# An antibody Fv against bacterial ribosomal protein bL21

The starting design is an antibody Fv that sits against a loop and the adjoining strands of bL21, a protein of the bacterial large ribosomal subunit.

Target sequence: MHAIFKTGGKQYRVKAGDEFNVEKLADAEAGSEITFDSVLAVGDGDDIAVGQPLVEGATVKATVVDNHRGPKIIVFKKKRRKKYRKKQGHRQSFTRIRITDVVAG

Starting design: VH: QVQLQQSGPEDVKPGASVKISCKASGYSITDEDDAWNWVKQSPGKGLEWLAHIFLVGFINYNPSLKSRATLTVDKSSSTVYLELRSLTSEDSSVYYCARAARLDGSHKMVYWGQGTTVTVSS VL: DIVMTQTPSSLPVSLGDQASISCRSSQSLVNRKGDNKLEWYLQKPGQSPKLLIYKASNRYSGVPDRFSGSGSGTDFTLKISRVEAEDLGIYYCFQGYTYPSTFGAGTKLELK

A model of the two together, with the target as the first chain:
């Protein structure tokens, strides 16, 4: 069984057992369980349910694996005056999750 | 009446790529609930399901394709494509497109194209 | 991958005979809704495949009632009560339960 769900402004195609990073989830501790209810579609073989925009009663369940910061990236900022440049470091915060179940509703 | 018209026969060398088209007439590919399939028929080996796309965003490929295939949809022309890369003689077959209809809540291959013969010869 | 085993591979008949074709899956095709995700297709000579039966027993629109599908779980049967000339061709079972979807090897229904 597969689902498409939305979190942190991004869509994910998932099944149970999948593990990946999403935008950092507030108050998500490693080992805790999370339920996502912004489910856009659910598929089971050739049975597909498409939301308008969401599939009612459908959920994606996950366990938090960890929270971490991505690699430091360099962000150039250039002001109107060409002789002024500022270099800033930025690290994206992520929550790693493992999908435990897809519920069709 | 939905009709599916596939591109004509292909004669190619090993290692080449082909892109087979399947054009729907009497129907526009605009519904997120649409589903399209590709099915292969090798001489003497029967039917093999290759891939499907559900326009909502589900795409699955048969592992037998070894990641050599790409499905795409051009909604403006109501055409679905199957691209096959790195062809070998074992890819010599007839390739069918099939549009699913929703029957009792599930997608079934109801509408079929006429088939496209691909011949890979050295 | 789910293996679909059809028997027989060839079924010679006379017109008017009853025909019976078996399909066995390597695992159950019953989904969470209780549906048997088995289909039957017919490919007549020189033609594309046509859907005959879905969910093991439901005839597609326009399919004559001499065709009947039965079975559940792993064992399925297609019966033709009185074979007509238009019924000749190759019959395939197909599972839509899990990907990759798979066909049986086919049963050729042909005249004696």
């Amino acid at each position: 069984m597969h689902a498409i769900f939305k979190t942190g402004g991004k869509q994910y195609r998932v099944k149970a057992g999948d593990e990946f990073n999403v935008e950092k989830l507030a108050d998500a501790e490693a080992g805790s369980e999370i339920t996502f209810d912004s489910v856009l579609a659910v598929g089971d073989g050739d049975d597909i349910a498409v939301g308008q925009p969401l599939v009612e009663g459908a959920t994606v369940k996950a366990t938090v694996v960890d929270n971490h910061r991505g690699p430091k990236i360099i962000v150039f900022k250039k002001k109107r005056r060409k002789k002024y440049r500022k270099k800033q470091g930025h690290r994206q915060s992520f929550t790693r999750i493992r999908i435990t179940d897809v519920v069709a509703g | 009446q939905v009709q599916l018209q596939q591109s004509g026969p292909e004669d190619v060398k090993p290692g080449a790529s082909v892109k087979i088209s399947c054009k729907a007439s009497g129907y526009s590919i605009t519904d997120e609930d649409d589903a399209w399939n590709w099915v292969k028929q090798s001489p003497g080996k029967g039917l093999e399901w290759l891939a499907h796309i559900f326009l909502v965003g589900f795409i699955n490929y048969n592992p037998s394709l070894k990641s050599r295939a790409t499905l795409t949809v051009d909604k403006s022309s109501s055409t679905v494509y199957l691209e096959l890369r790195s062809l070998t003689s074992e890819d010599s077959s007839v390739y069918y497109c099939a549009r699913a209809a929703r029957l009792d809540g599930s997608h079934k291959m109801v509408y079929w194209g006429q088939g496209t013969t691909v011949t890979v010869s050295s | 991958d789910i293996v679909m085993t059809q028997t027989p591979s060839s079924l010679p008949v006379s017109l008017g005979d009853q025909a019976s074709i078996s399909c066995r899956s390597s695992q159950s095709l019953v989904n969470r809704k209780g549906d048997n995700k088995l289909e039957w297709y017919l490919q007549k000579p020189g033609q594309s495949p046509k859907l005959l039966i879905y969910k093991a027993s439901n005839r597609y629109s326009g399919v004559p009632d001499r065709f009947s599908g039965s079975g559940s779980g792993t064992d399925f049967t297609l019966k033709i009560s009185r074979v007509e000339a238009e019924d000749l061709g190759i019959y395939y079972c197909f599972q839509g339960y899990t990907y990759p979807s798979t066909f049986g090897a086919g049963t050729k229904l042909e005249l004696k």

All structures and outcomes here are computed predictions, not measurements. Numbering is sequential along each chain. Binder residues are marked VH or VL, and unmarked residues belong to the target.

VH F54, VH V56 and VH F58 cover a largely hydrophobic patch that includes I4, A41, I48 and V50. CDR-H3 and the VL loops surround the acidic turn from D44 to D47, making backbone hydrogen bonds and salt bridges.

## The acidic turn and its surroundings

VL K37 forms salt bridges with D46 and D47. What does VL K37->R do?

The modelled interface deteriorates sharply, and the starting design remains the reference, meaning the best design so far. The variant has no reliable pose. Since the charge is preserved, arginine's bulkier end may be the difficulty.

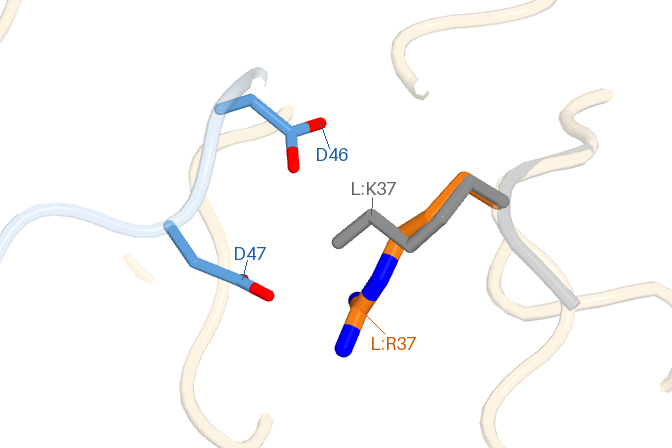
VL K37->R beside D46 and D47, overlaid on the earlier pose, with the old side chain gray, the new one orange and target residues blue. Dashes in these pictures mark polar contacts in a single prediction; only those that persist from model to model count as bonds in the text.

The next trial combines VH F54->Y/G57->Q/G105->R with VL Y99->L. VH F54 rests on I48, the VH G57 backbone hydrogen-bonds to R13, VH G105 grazes D47, and VL Y99 lies against G45 and bonds to its backbone. How does the combination fare?

It is far worse than the reference, and its placement is uncertain. Replacing two glycines could crowd the loops, and leucine lacks tyrosine's hydroxyl, but no single substitution can be blamed.

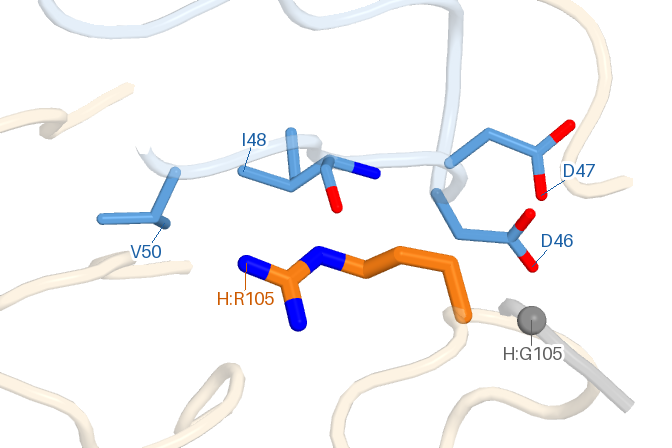
VH G105->R overlaid on the earlier pose, near D46, D47, I48 and V50.

VH H107 touches I48 and hydrogen-bonds to the D46 backbone through both its main chain and its side chain. What follows from VH H107->Y?

The modelled interface deteriorates. With no dependable pose to inspect, one can only infer that tyrosine fails to replace histidine's side-chain bond in these surroundings.

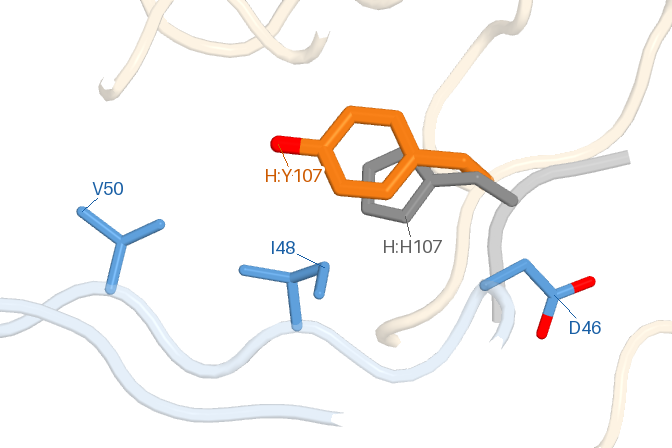
VH H107->Y with D46, I48 and V50.

Suppose VH H107->Y comes together with VL R32->Y/K37->S/Y97->L. Beforehand, VH H107 holds D46 and I48, VL R32 touches M1, VL K37 pairs with D46 and D47, and VL Y97 only brushes G45. What is the result?

The modelled interface improves, and all four substitutions enter the new reference. VH Y107 keeps the main-chain bond to D46 and the contact with I48. VL Y32 spreads over M1, D44 and A104, and its backbone bonds to D44. VL L97 also meets D44, while VL S37 has no lasting contact.

Nearby, VH F54 reaches D46, VL N31 reaches D44 and VL K33 reaches D47. VH F58 leaves V42 and G43, and VH K108 loses its salt bridge to D46. Broader packing around the turn probably outweighs the lost ion pairs, though the credit belongs to the set. A substitution that hurts alone can evidently be part of a favorable combination.

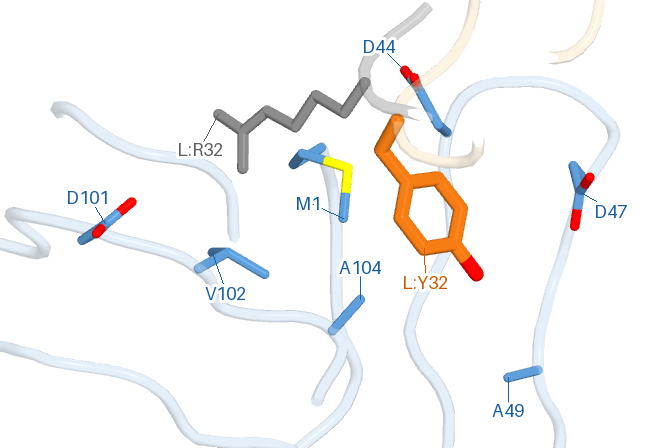
VL R32->Y among target residues including M1, D44, D47 and A104.

## The strand face and CDR-H2

VH F58 now contacts H2, A3, I4, R13, A41 and I48, and VH G105 shares a backbone bond with I48. VL K33 pairs with D47, and VL L97 leans on D44. What happens with VH F58->V/G105->Y plus VL K33->R/L97->H?

A large deterioration follows, with no trustworthy pose. Valine is probably too small to cover the same patch as phenylalanine, although the other three substitutions may contribute.

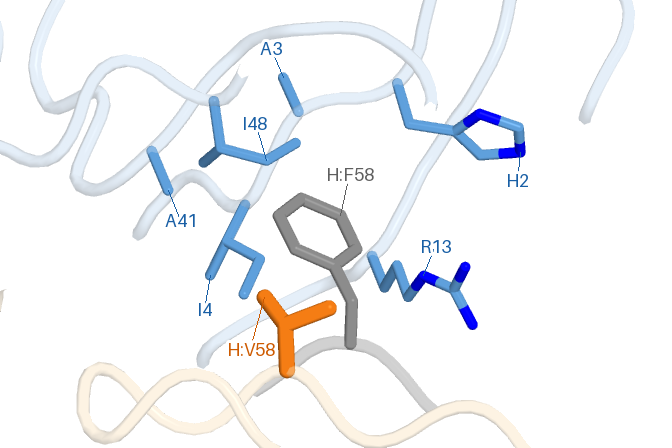
VH F58->V facing H2, A3, I4, R13, A41 and I48.

VH N60 makes no consistent contact with the target. Does VH N60->D matter?

It improves the modelled interface and is carried into the reference. VH D60 forms a salt bridge with R13, and VL Y32 gains contact with G43. Aspartate is nearly the size of asparagine, so the likely benefit is an opposite charge placed beside R13 without added bulk.

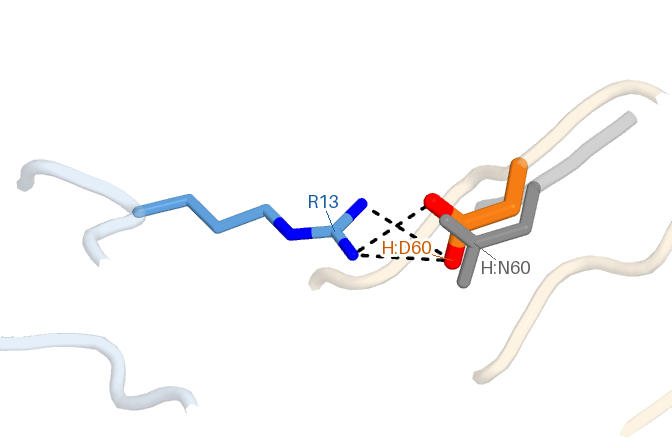
VH N60->D next to R13.

## The VL loops around the turn

VL Y32 covers M1, G43, D44 and A104, with a backbone bond to D44. What does the reversion VL Y32->R bring?

Compared with the reference, the modelled interface deteriorates. Arginine keeps M1 and forms a salt bridge with D44, but gives up G43 and A104. The bond from VH G105 to I48 also disappears, while VH K108 regains D46. The ring's broad surface seems more valuable here than charge pairing.

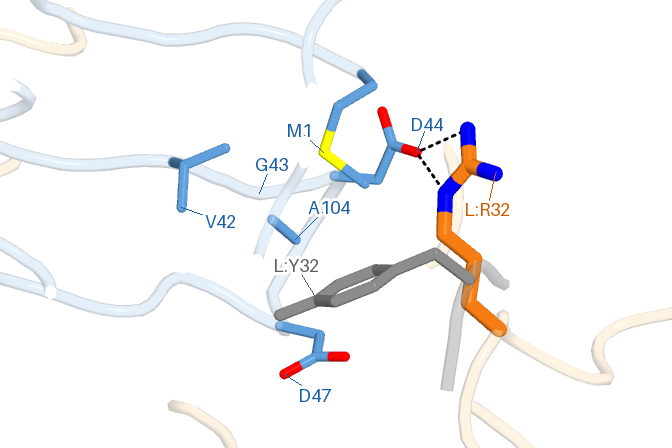
VL Y32->R with M1, G43, D44 and A104 among the residues drawn.

Consider VH F58->Y/G105->P/Y107->H with VL Y99->T. VH F58 fills the strand patch, VH G105 and VH Y107 make backbone bonds to I48 and D46 respectively, and VL Y99 touches H2 and hydrogen-bonds to G45 and D46. Which way does this trial go?

The modelled interface becomes much worse, and no pose is convincing. Proline has no amide hydrogen to donate and threonine has little reach, so both are plausible causes, but the effects cannot be separated.

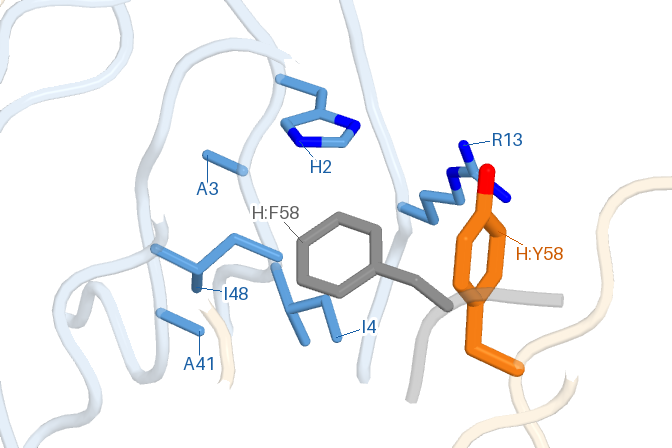
VH F58->Y overlaid on the earlier pose, with H2, A3, I4, R13, A41 and I48.

What if the only substitution is VL Y99->D, replacing the ring that lies on H2 and G45 and bonds to G45 and D46?

The result is a poorer modelled interface. Aspartate scarcely reaches G45, and although VL Y32 picks up D47, other contacts with D44, D46 and I48 vanish. A short side chain probably cannot span the gap, and the acidic turn may repel its charge.

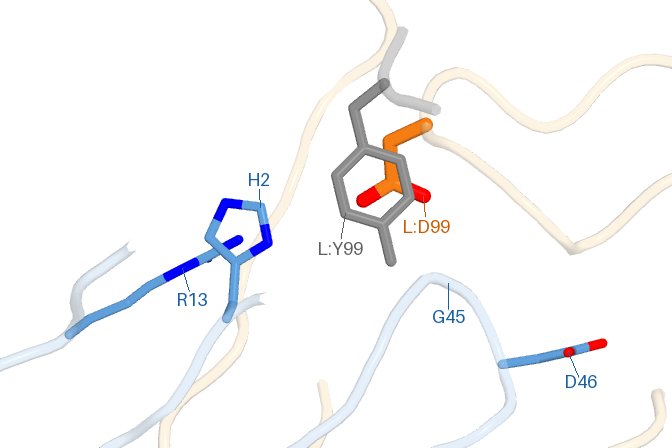
VL Y99->D near H2, R13, G45 and D46.

How does the design respond to VL Y32->P, at the position that spans M1, G43, D44 and A104 and bonds to D44 through its backbone?

The modelled interface deteriorates severely. Proline retains only packing against D44, and VH F54, VH G105 and VL N31 each lose contact too. Losing both the aromatic surface and the backbone amide hydrogen may explain why proline costs more than arginine.

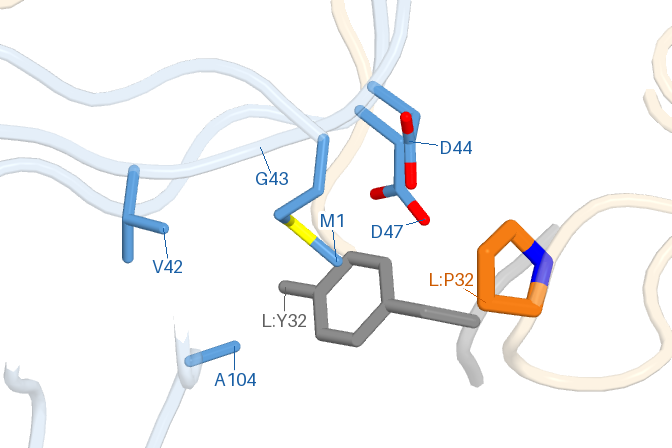
VL Y32->P beside M1, V42, G43, D44, D47 and A104.

VL F94 only skims D46. What is the effect of VL F94->L?

This trial worsens the modelled interface. Leucine makes no steady contact, VL L97 leaves D44, and VL Y99 loses its bond to the D46 side chain, though VH S106 and VH K108 gain contacts with D46. The phenylalanine may act indirectly, by supporting the shape of CDR-L3.

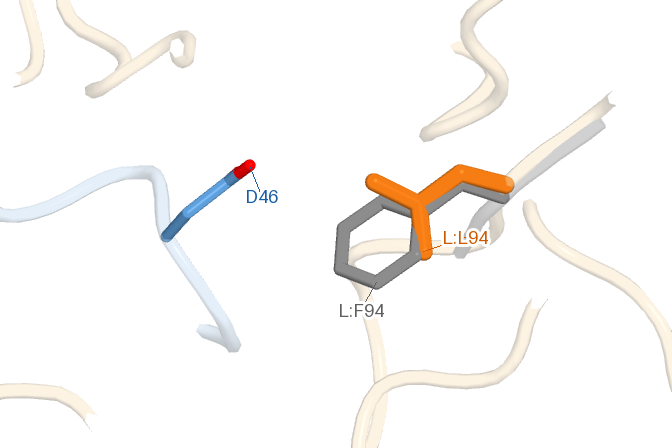
VL F94->L near D46.

## Across the strands and the turn

VH F54 lies on D46 and I48, VH F58 occupies the strand patch, VH D60 pairs with R13, and VH Y107 holds D46 and I48. What comes of VH F54->Y/F58->Y/D60->E/Y107->I?

The deterioration is large, and the complex cannot be placed with confidence. Added hydroxyls may suit the hydrophobic surface poorly, but glutamate's extra length or isoleucine's branching could also be responsible.

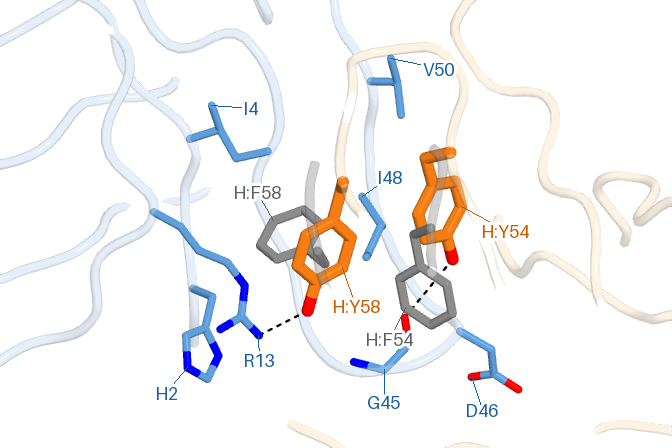
VH F54->Y/F58->Y with target residues including H2, I4, R13, D46 and I48.

Another trial joins VH G57->T to VL Y32->F/K33->E/G96->F. VH G57 lightly touches I4 and R13, VL Y32 covers M1, G43, D44 and A104, VL K33 pairs with D47, and VL G96 shares a backbone bond with D46. Where does this leave the interface?

It falls far below the reference, without a credible pose. Glutamate would face the like charge of D47, and a ring at VL position 96 could crowd D46, though neither idea is tested alone.

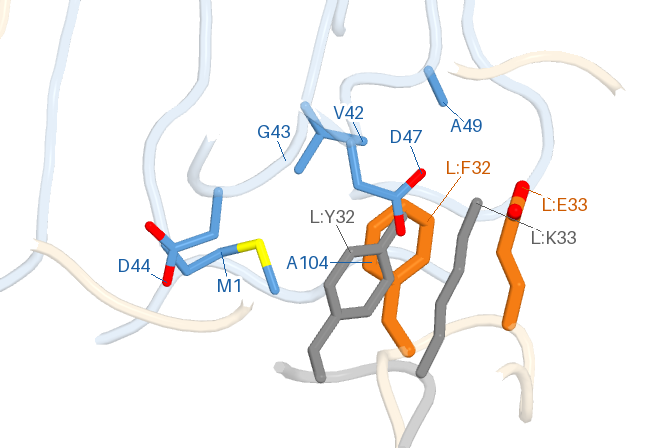
VL Y32->F/K33->E with target residues including M1, D44, D47 and A104.

VL N31 rests against D44 and hydrogen-bonds to D47. How does VL N31->R compare?

The modelled interface deteriorates. Arginine touches D44 and forms salt bridges with D46 and D47, and VH K108 again pairs with D46. However, VH S106 leaves D47, VL Y32 leaves G43, and VL Y99 loses a bond to D46. The new ion pairs may come at the expense of a closer fit.

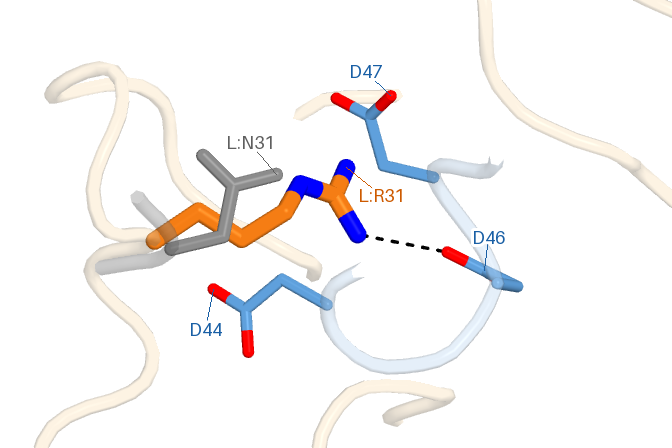
VL N31->R with D44, D46 and D47.

VH F58 sits against H2, A3, I4, R13, A41 and I48. What does VH F58->R do on its own?

It causes a steep deterioration of the modelled interface. Arginine touches and hydrogen-bonds to H2 but abandons the rest of the patch, while VH V56 loses A41 and VL Y32 loses G43. A charged group is probably ill suited to a nonpolar surface bordered by R13.

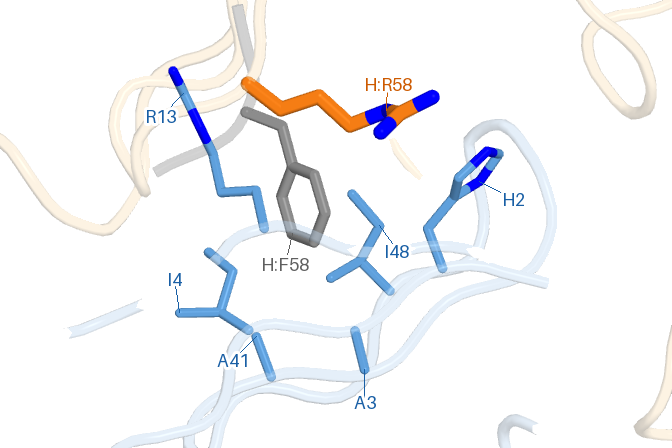
VH F58->R facing H2, A3, I4, R13, A41 and I48.

## The whole interface

The best design carries VH N60->D/H107->Y and VL R32->Y/K37->S/Y97->L. Its modelled interface is greatly improved over the start and is predicted with moderate confidence.

Final design: VH: QVQLQQSGPEDVKPGASVKISCKASGYSITDEDDAWNWVKQSPGKGLEWLAHIFLVGFIDYNPSLKSRATLTVDKSSSTVYLELRSLTSEDSSVYYCARAARLDGSYKMVYWGQGTTVTVSS VL: DIVMTQTPSSLPVSLGDQASISCRSSQSLVNYKGDNSLEWYLQKPGQSPKLLIYKASNRYSGVPDRFSGSGSGTDFTLKISRVEAEDLGIYYCFQGLTYPSTFGAGTKLELK

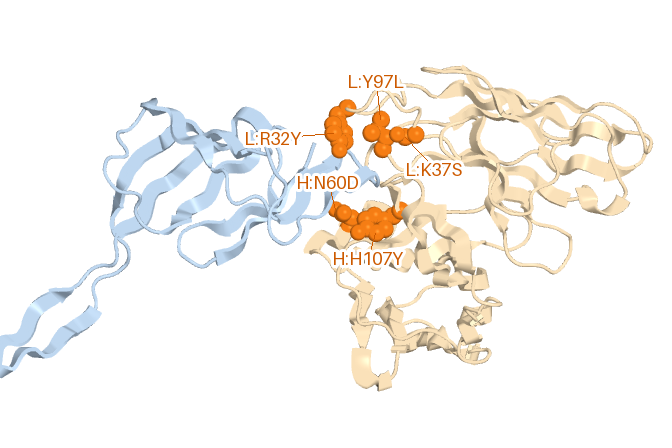
The final complex, with the target pale blue, the binder pale orange and side chains that differ from the start as orange spheres.

On the strands, the predictions favor phenylalanine at VH 58, supported by nonpolar VH F54 and VH V56, with aspartate at VH 60 to meet R13. Around the turn, they favor tyrosines at VL 32 and VL 99, asparagine at VL 31 and phenylalanine at VL 94. The preferred model also keeps the backbone bonds of VH G105, VH Y107 and VL G96, and the salt bridge from VL K33 to D47.

The predictions argue against proline at VL 32, aspartate at VL 99 and arginine at VH 58. They also discourage adding arginine simply because the turn is acidic, since it fares worse at VL 31, VL 32 and VL 37. This site appears to reward close packing and backbone hydrogen bonds more than extra salt bridges to its aspartates.